Designing an antibody Fv against CutA

A tryptophan on a beta strand is the most distinctive residue of this site on CutA, the divalent-cation tolerance protein. The site also offers other aromatic rings, a loop valine, and many glutamates and lysines.

The target sequence is: MIKDKFCFVYVTVENFEQAELIAELAIKDKLVACANIFPESHSMFEWKGEVKLEKETVLLLKTLVNKYDLLEKLIIKNHVYETPCILKIDVSKGHKDFLKWVETSVSLSD

The starting Fv is: VH: EVQLVQSGAEVKKPGESLKISCKGSGYDFTKYYISWVRQMPGKGLEWMGFIYLKIGRINYAPSFQGQVTISADKSISTAYLQWSSLKASDTAMYYCARRGTQAPERGFDSWGQGTLVTVSS VL: DIQMTQSPSSLSASVGDRVTITCRASQSVLTNLAWYQQKPGKAPKLLIYAASTLQSGVPSRFSGSGSGTDFTLTISSLQPEDFATYYCQQYDSSRLTFGQGTKVEIK

Every structure and outcome here comes from a model's prediction, and none from an experiment. Binder residues carry HC or LC for the heavy or light chain, and unprefixed residues belong to CutA. Numbering is sequential along each chain.

At the start, HC Arg57 forms a salt bridge with Glu17, HC Arg99 with Glu14, and HC Arg106 with Glu14 and Glu54. HC Pro104 rests against Phe45 and Trp47, while the light chain follows the strand from Lys52 to Lys55. Each trial modifies the best design so far, called the incumbent.

The first trial, HC Arg57Ala/LC Asn32Phe, computes as strongly negative for binding. Alanine cannot keep the salt bridge to Glu17, nor phenylalanine the hydrogen bond to Glu54. The variant has no reliable pose, and either loss could be responsible.

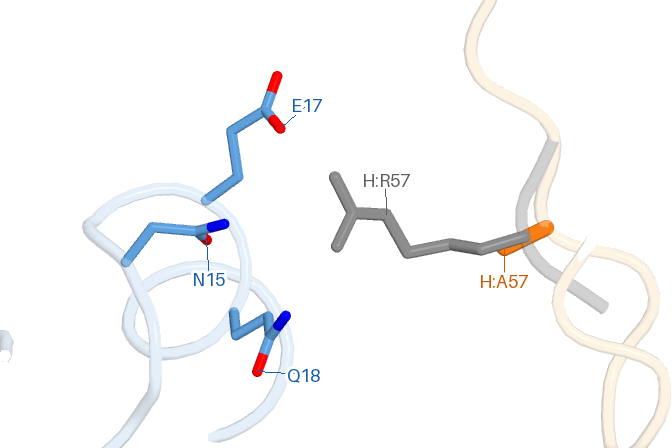
HC Arg57Ala is overlaid on the earlier pose near Asn15, Glu17 and Gln18, with the old side chain gray, the new one orange and target residues blue. These views use one predicted model apiece and draw its polar contacts as dashes; the text follows the consensus of the predictions, so the two can differ.

Relative to the incumbent, LC Leu30Val/LC Asp92Tyr makes the Fv a poorer predicted binder. The leucine lies against His42, Leu53, Glu54 and Lys55, and the aspartate pairs with Lys55. The new contacts are uncertain, but shorter reach and a lost charge could both loosen this patch.

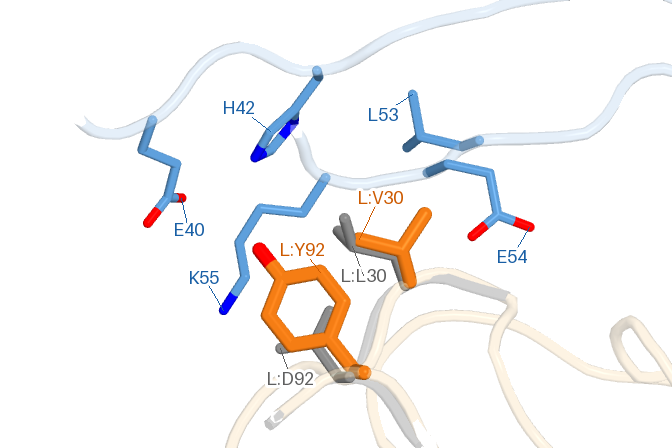
LC Leu30Val/LC Asp92Tyr is overlaid on the earlier pose near His42, Leu53, Glu54 and Lys55.

HC Arg57Tyr, placed in the incumbent, shifts predicted binding unfavorably. No dependable pose emerges. Presumably the neutral ring does not make up for the salt bridge to Glu17 in this background.

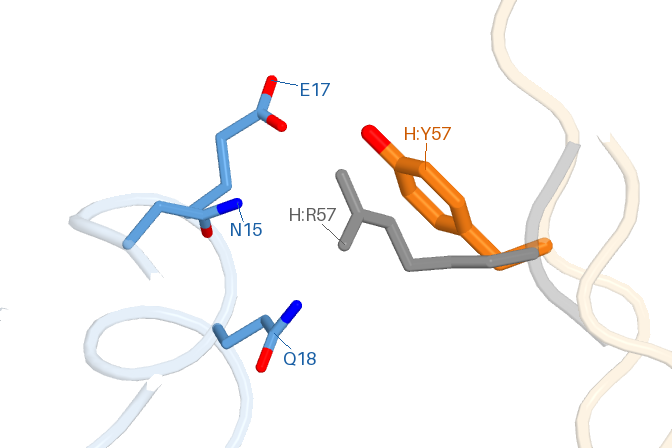
HC Arg57Tyr is overlaid on the earlier pose beside Asn15, Glu17 and Gln18.

The HC Glu105Asp/LC Asn32Asp variant looks, in the model, like a far worse binder than the incumbent. The original residues touch Trp47 and hydrogen-bond to Glu54, respectively. The variant cannot be placed with confidence, though an acid at LC 32 might repel Glu54, and a shorter HC 105 might miss Trp47.

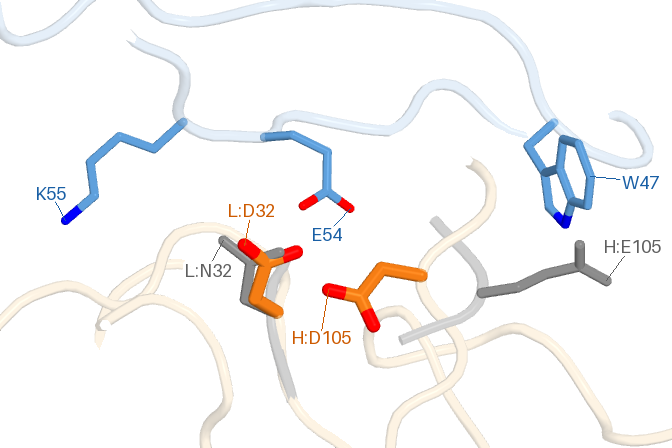
HC Glu105Asp/LC Asn32Asp is overlaid on the earlier pose with Trp47, Glu54 and Lys55.

Computed against the incumbent, HC Gln102Arg/LC Thr31Ile/LC Tyr49Phe is strongly negative for binding. The glutamine contacts Tyr81 and the backbone of Glu82 and Thr83, the threonine bonds to the Leu53 backbone, and the tyrosine bonds to Trp47. Losing the light-chain hydroxyls may cost hydrogen bonds, but the pose is unresolved and no substitution is isolated.

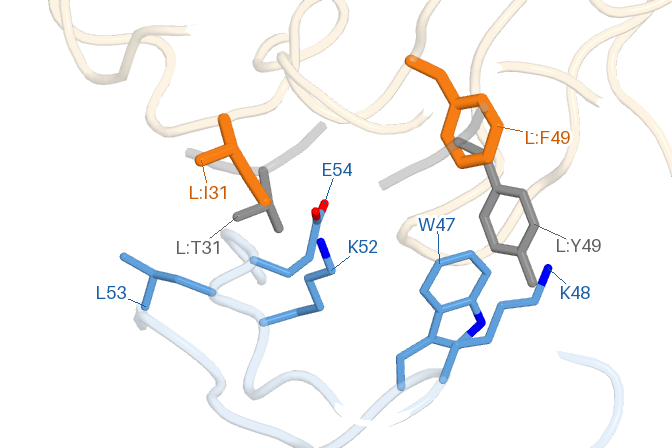
LC Thr31Ile/LC Tyr49Phe is shown with Trp47, Lys52 and Leu53.

HC Ala103Arg makes the Fv a roughly equivalent predicted binder. Where alanine touches Glu54, arginine lies against Phe45 and Tyr81 and forms a salt bridge with Glu56. However, HC Gln102 loses its contacts, and HC Glu105, while gaining a backbone hydrogen bond to Glu54, comes close to the like charges of Glu14 and Glu54. Gains and costs appear to cancel, and the starting design stays.

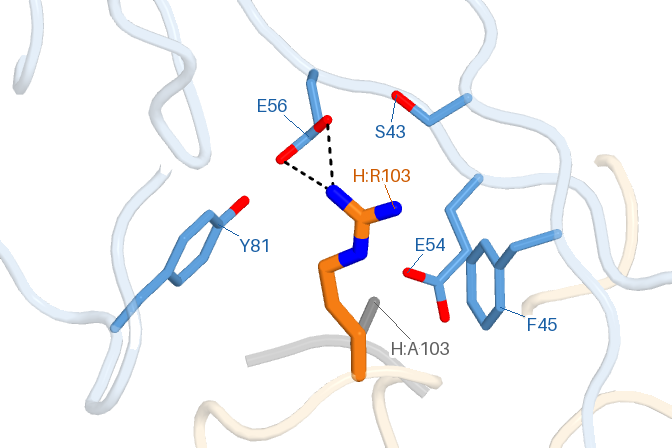
HC Ala103Arg is shown among Phe45, Glu54, Glu56 and Tyr81.

Placing HC Tyr52Arg/HC Arg99Leu/LC Asp92Ser in the incumbent shifts predicted binding very unfavorably. The trial removes the ring on Val80 and the charges that pair with Glu14 and Lys55. Any of these could matter, and there is no trustworthy pose to consult.

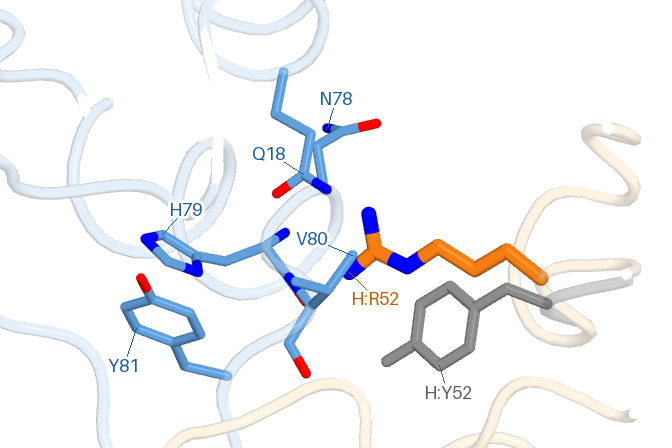
HC Tyr52Arg is overlaid on the earlier pose near His79, Val80 and Tyr81.

The LC Asn32Ser variant looks like a better binder in the prediction, and becomes the incumbent. Both asparagine and serine hydrogen-bond to Glu54, so the contacts do not explain the gain.

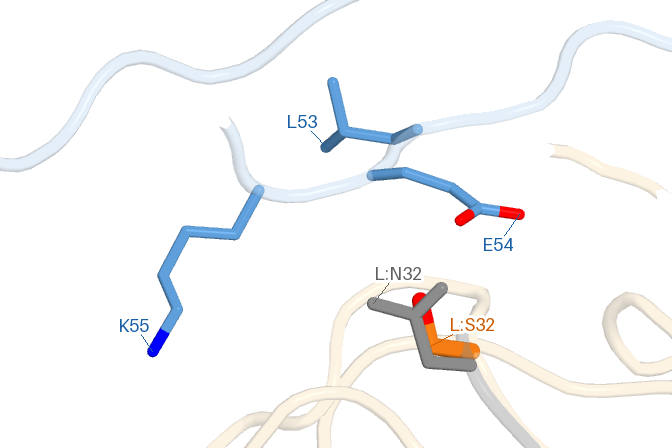
LC Asn32Ser is shown beside Leu53, Glu54 and Lys55.

LC Ala50Pro computes as negative for binding against this new incumbent. Proline keeps the contacts with Lys52 and adds one with Trp47, while LC Thr53 now touches Lys48. But LC Tyr49 loses its hydrogen bond to Trp47, which may be worth more than the added packing.

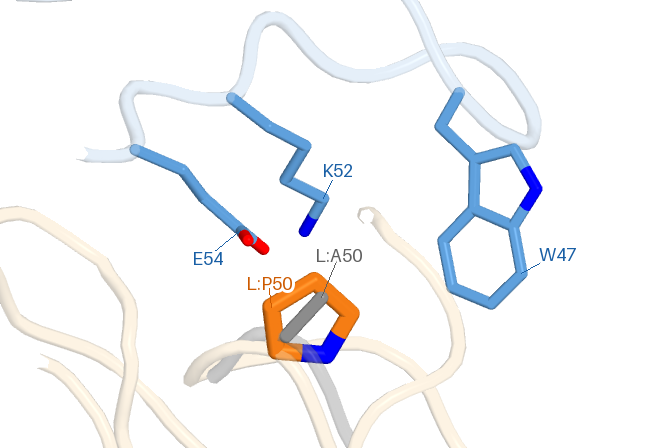
LC Ala50Pro is shown with Trp47, Lys52 and Glu54.

Relative to the incumbent, HC Ile34Gln/HC Tyr52Phe makes a better predicted binder, and both substitutions are carried forward. Phenylalanine stays against Val80 but gives up the hydrogen bond to its backbone, suggesting that the hydroxyl is dispensable. HC 34 has no steady target contact before or after. It could still act indirectly, so the credit belongs to the pair.

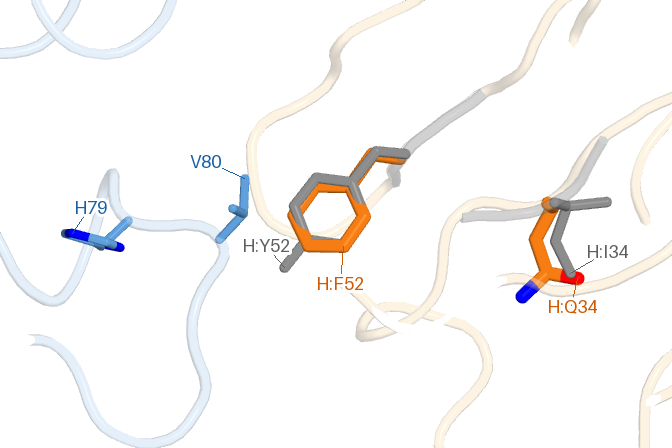
HC Ile34Gln/HC Tyr52Phe is shown with His79 and Val80.

HC Asn59Asp/HC Arg99Tyr shifts the incumbent's predicted binding sharply for the worse. HC Asn59 makes no lasting contact, whereas HC Arg99 pairs with Glu14. The variant finds no convincing pose; removing a positive charge and adding a negative one plausibly suits this acidic surface poorly.

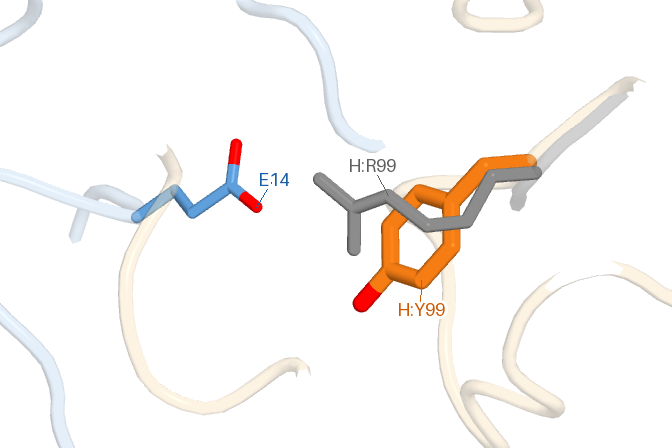
HC Arg99Tyr is overlaid on the earlier pose beside Glu14.

The LC Ser52Ala/LC Asp92Asn variant is modelled as neither a better nor a worse binder, so the incumbent stays. Alanine only grazes Glu50 and Lys52, to which serine hydrogen-bonds. Asparagine remains against Lys55, with a backbone hydrogen bond in place of the salt bridge, and HC Arg57 loses its packing against Glu17. The original polar contacts at these light-chain positions seem replaceable.

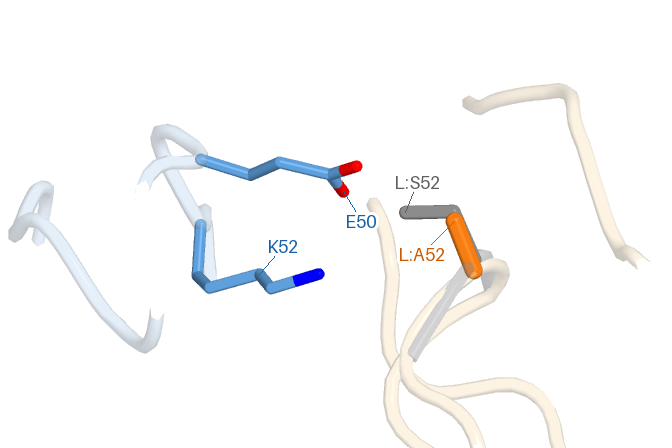
LC Ser52Ala is shown with Glu50 and Lys52.

Computed against the incumbent, LC Thr53Trp is strongly negative for binding. Threonine hydrogen-bonds to Lys52; tryptophan instead bonds to Glu50 and spreads over Trp47, Lys48, Glu50 and Lys52. Wider contact need not mean better fit: the indole may crowd the strand, or the bond to Lys52 may be important.

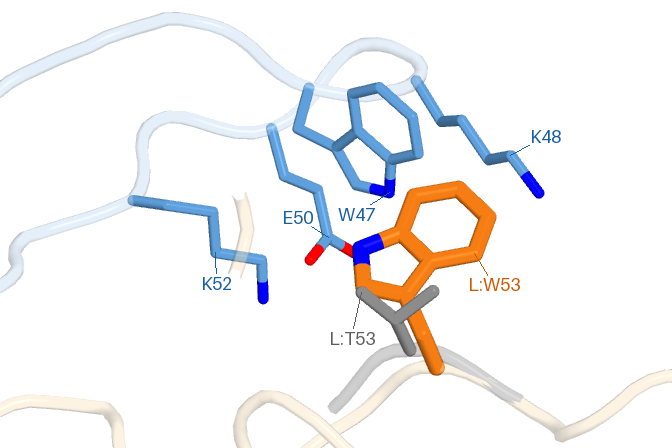
LC Thr53Trp is shown among Trp47, Lys48, Glu50 and Lys52.

HC Tyr33Asn/HC Glu105Ser/LC Leu30Phe makes the Fv a far poorer predicted binder than the incumbent. It replaces the tyrosine bonded to Glu14 and Gln18, shortens a side chain touching Trp47, and enlarges the one beside His42. With no settled pose, the cause remains open.

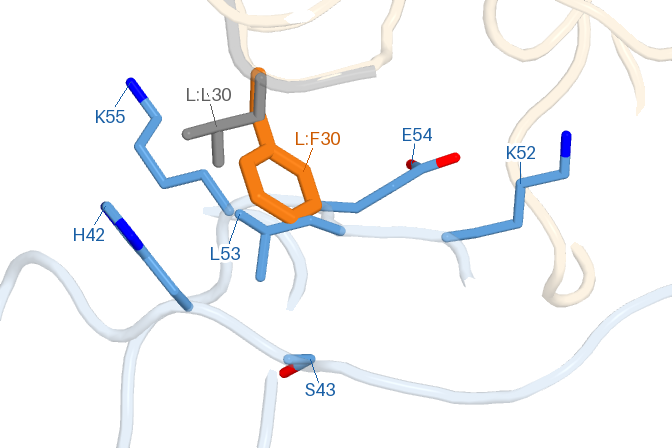
LC Leu30Phe is overlaid on the earlier pose near His42, Leu53, Glu54 and Lys55.

HC Arg57Tyr/HC Ala103Arg/HC Glu105His, placed in the incumbent, shifts predicted binding favorably and is kept. HC Tyr57 trades the Glu17 salt bridge for hydrogen bonds to Asn15 and Glu17, and lies against Glu17 and Gln18. HC Arg103 keeps alanine's contact with Phase45, leaves Glu54, bonds to Ser43 and pairs with Glu56. HC His105 gives up Trp47 to touch Tyr81 and hydrogen-bond to Glu14 and Glu54, while HC Arg99 loses its bridge to Glu14.

Context evidently matters, since in the starting design HC Arg57Tyr alone is unfavorable and HC Ala103Arg alone is neutral. Histidine may relieve the like-charge encounter that accompanies HC Arg103, but no variant isolates it, and the background has also changed.

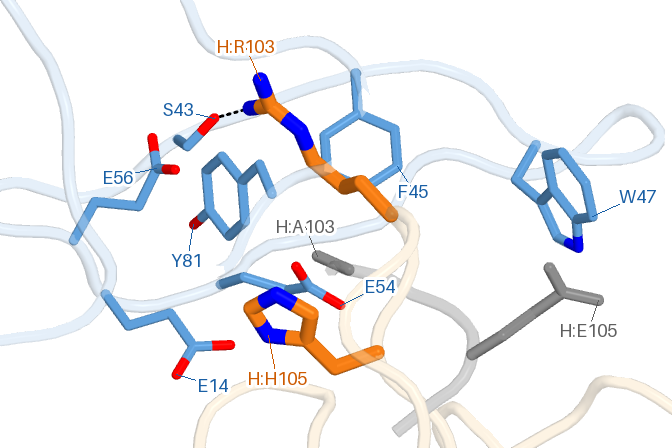
HC Ala103Arg/HC Glu105His is shown with Glu14, Ser43, Phe45, Glu54, Glu56 and Tyr81.

This incumbent is the best design overall, predicted to bind far better than the start, with moderate confidence in its interface. It carries HC Ile34Gln/Tyr52Phe/Arg57Tyr/Ala103Arg/Glu105His and LC Asn32Ser.

Its sequence is: VH: EVQLVQSGAEVKKPGESLKISCKGSGYDFTKYYQSWVRQMPGKGLEWMGFIFLKIGYINYAPSFQGQVTISADKSISTAYLQWSSLKASDTAMYYCARRGTQRPHRGFDSWGQGTLVTVSS VL: DIQMTQSPSSLSASVGDRVTITCRASQSVLTSLAWYQQKPGKAPKLLIYAASTLQSGVPSRFSGSGSGTDFTLTISSLQPEDFATYYCQQYDSSRLTFGQGTKVEIK

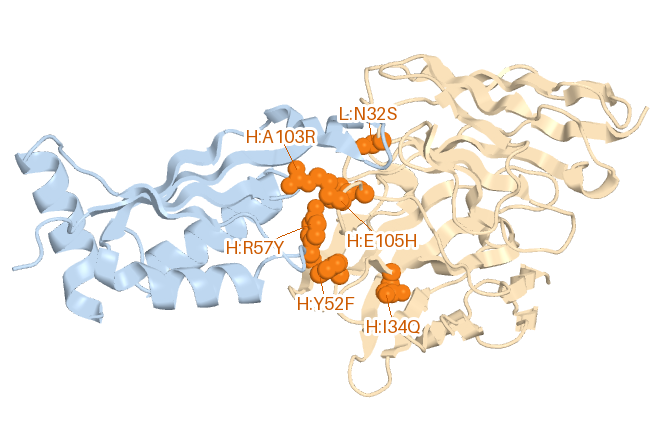
The final complex shows CutA in pale blue and the Fv in pale orange, with side chains that differ from the start as orange spheres.

The predictions favor a binder that meets CutA's glutamates with hydrogen-bond donors and a well-placed positive charge. That means, as a set, tyrosine at HC 57 for Glu17, arginine at HC 103 for Glu56, and histidine at HC 105 for Glu14 and Glu54. They also favor phenylalanine at HC 52 on Val80, together with glutamine at HC 34, and a small, neutral serine at LC 32, although its bond to Glu54 is not evident in the final complex.

Retained residues carry much of the remaining interface. HC Tyr33 bonds to Glu14 and Gln18, and HC Lys54, Ile55 and Thr101 hold the stretch from Ile76 to Val80. HC Pro104 and LC Tyr49 meet Trp47, while LC Leu30, Thr31, Ala50 and Thr53 follow the strand. The predictions argue against proline at LC 50 and tryptophan at LC 53. Less directly, because these come in combinations, they discourage an acid or a large ring at LC 32 and removing the charge at HC 99.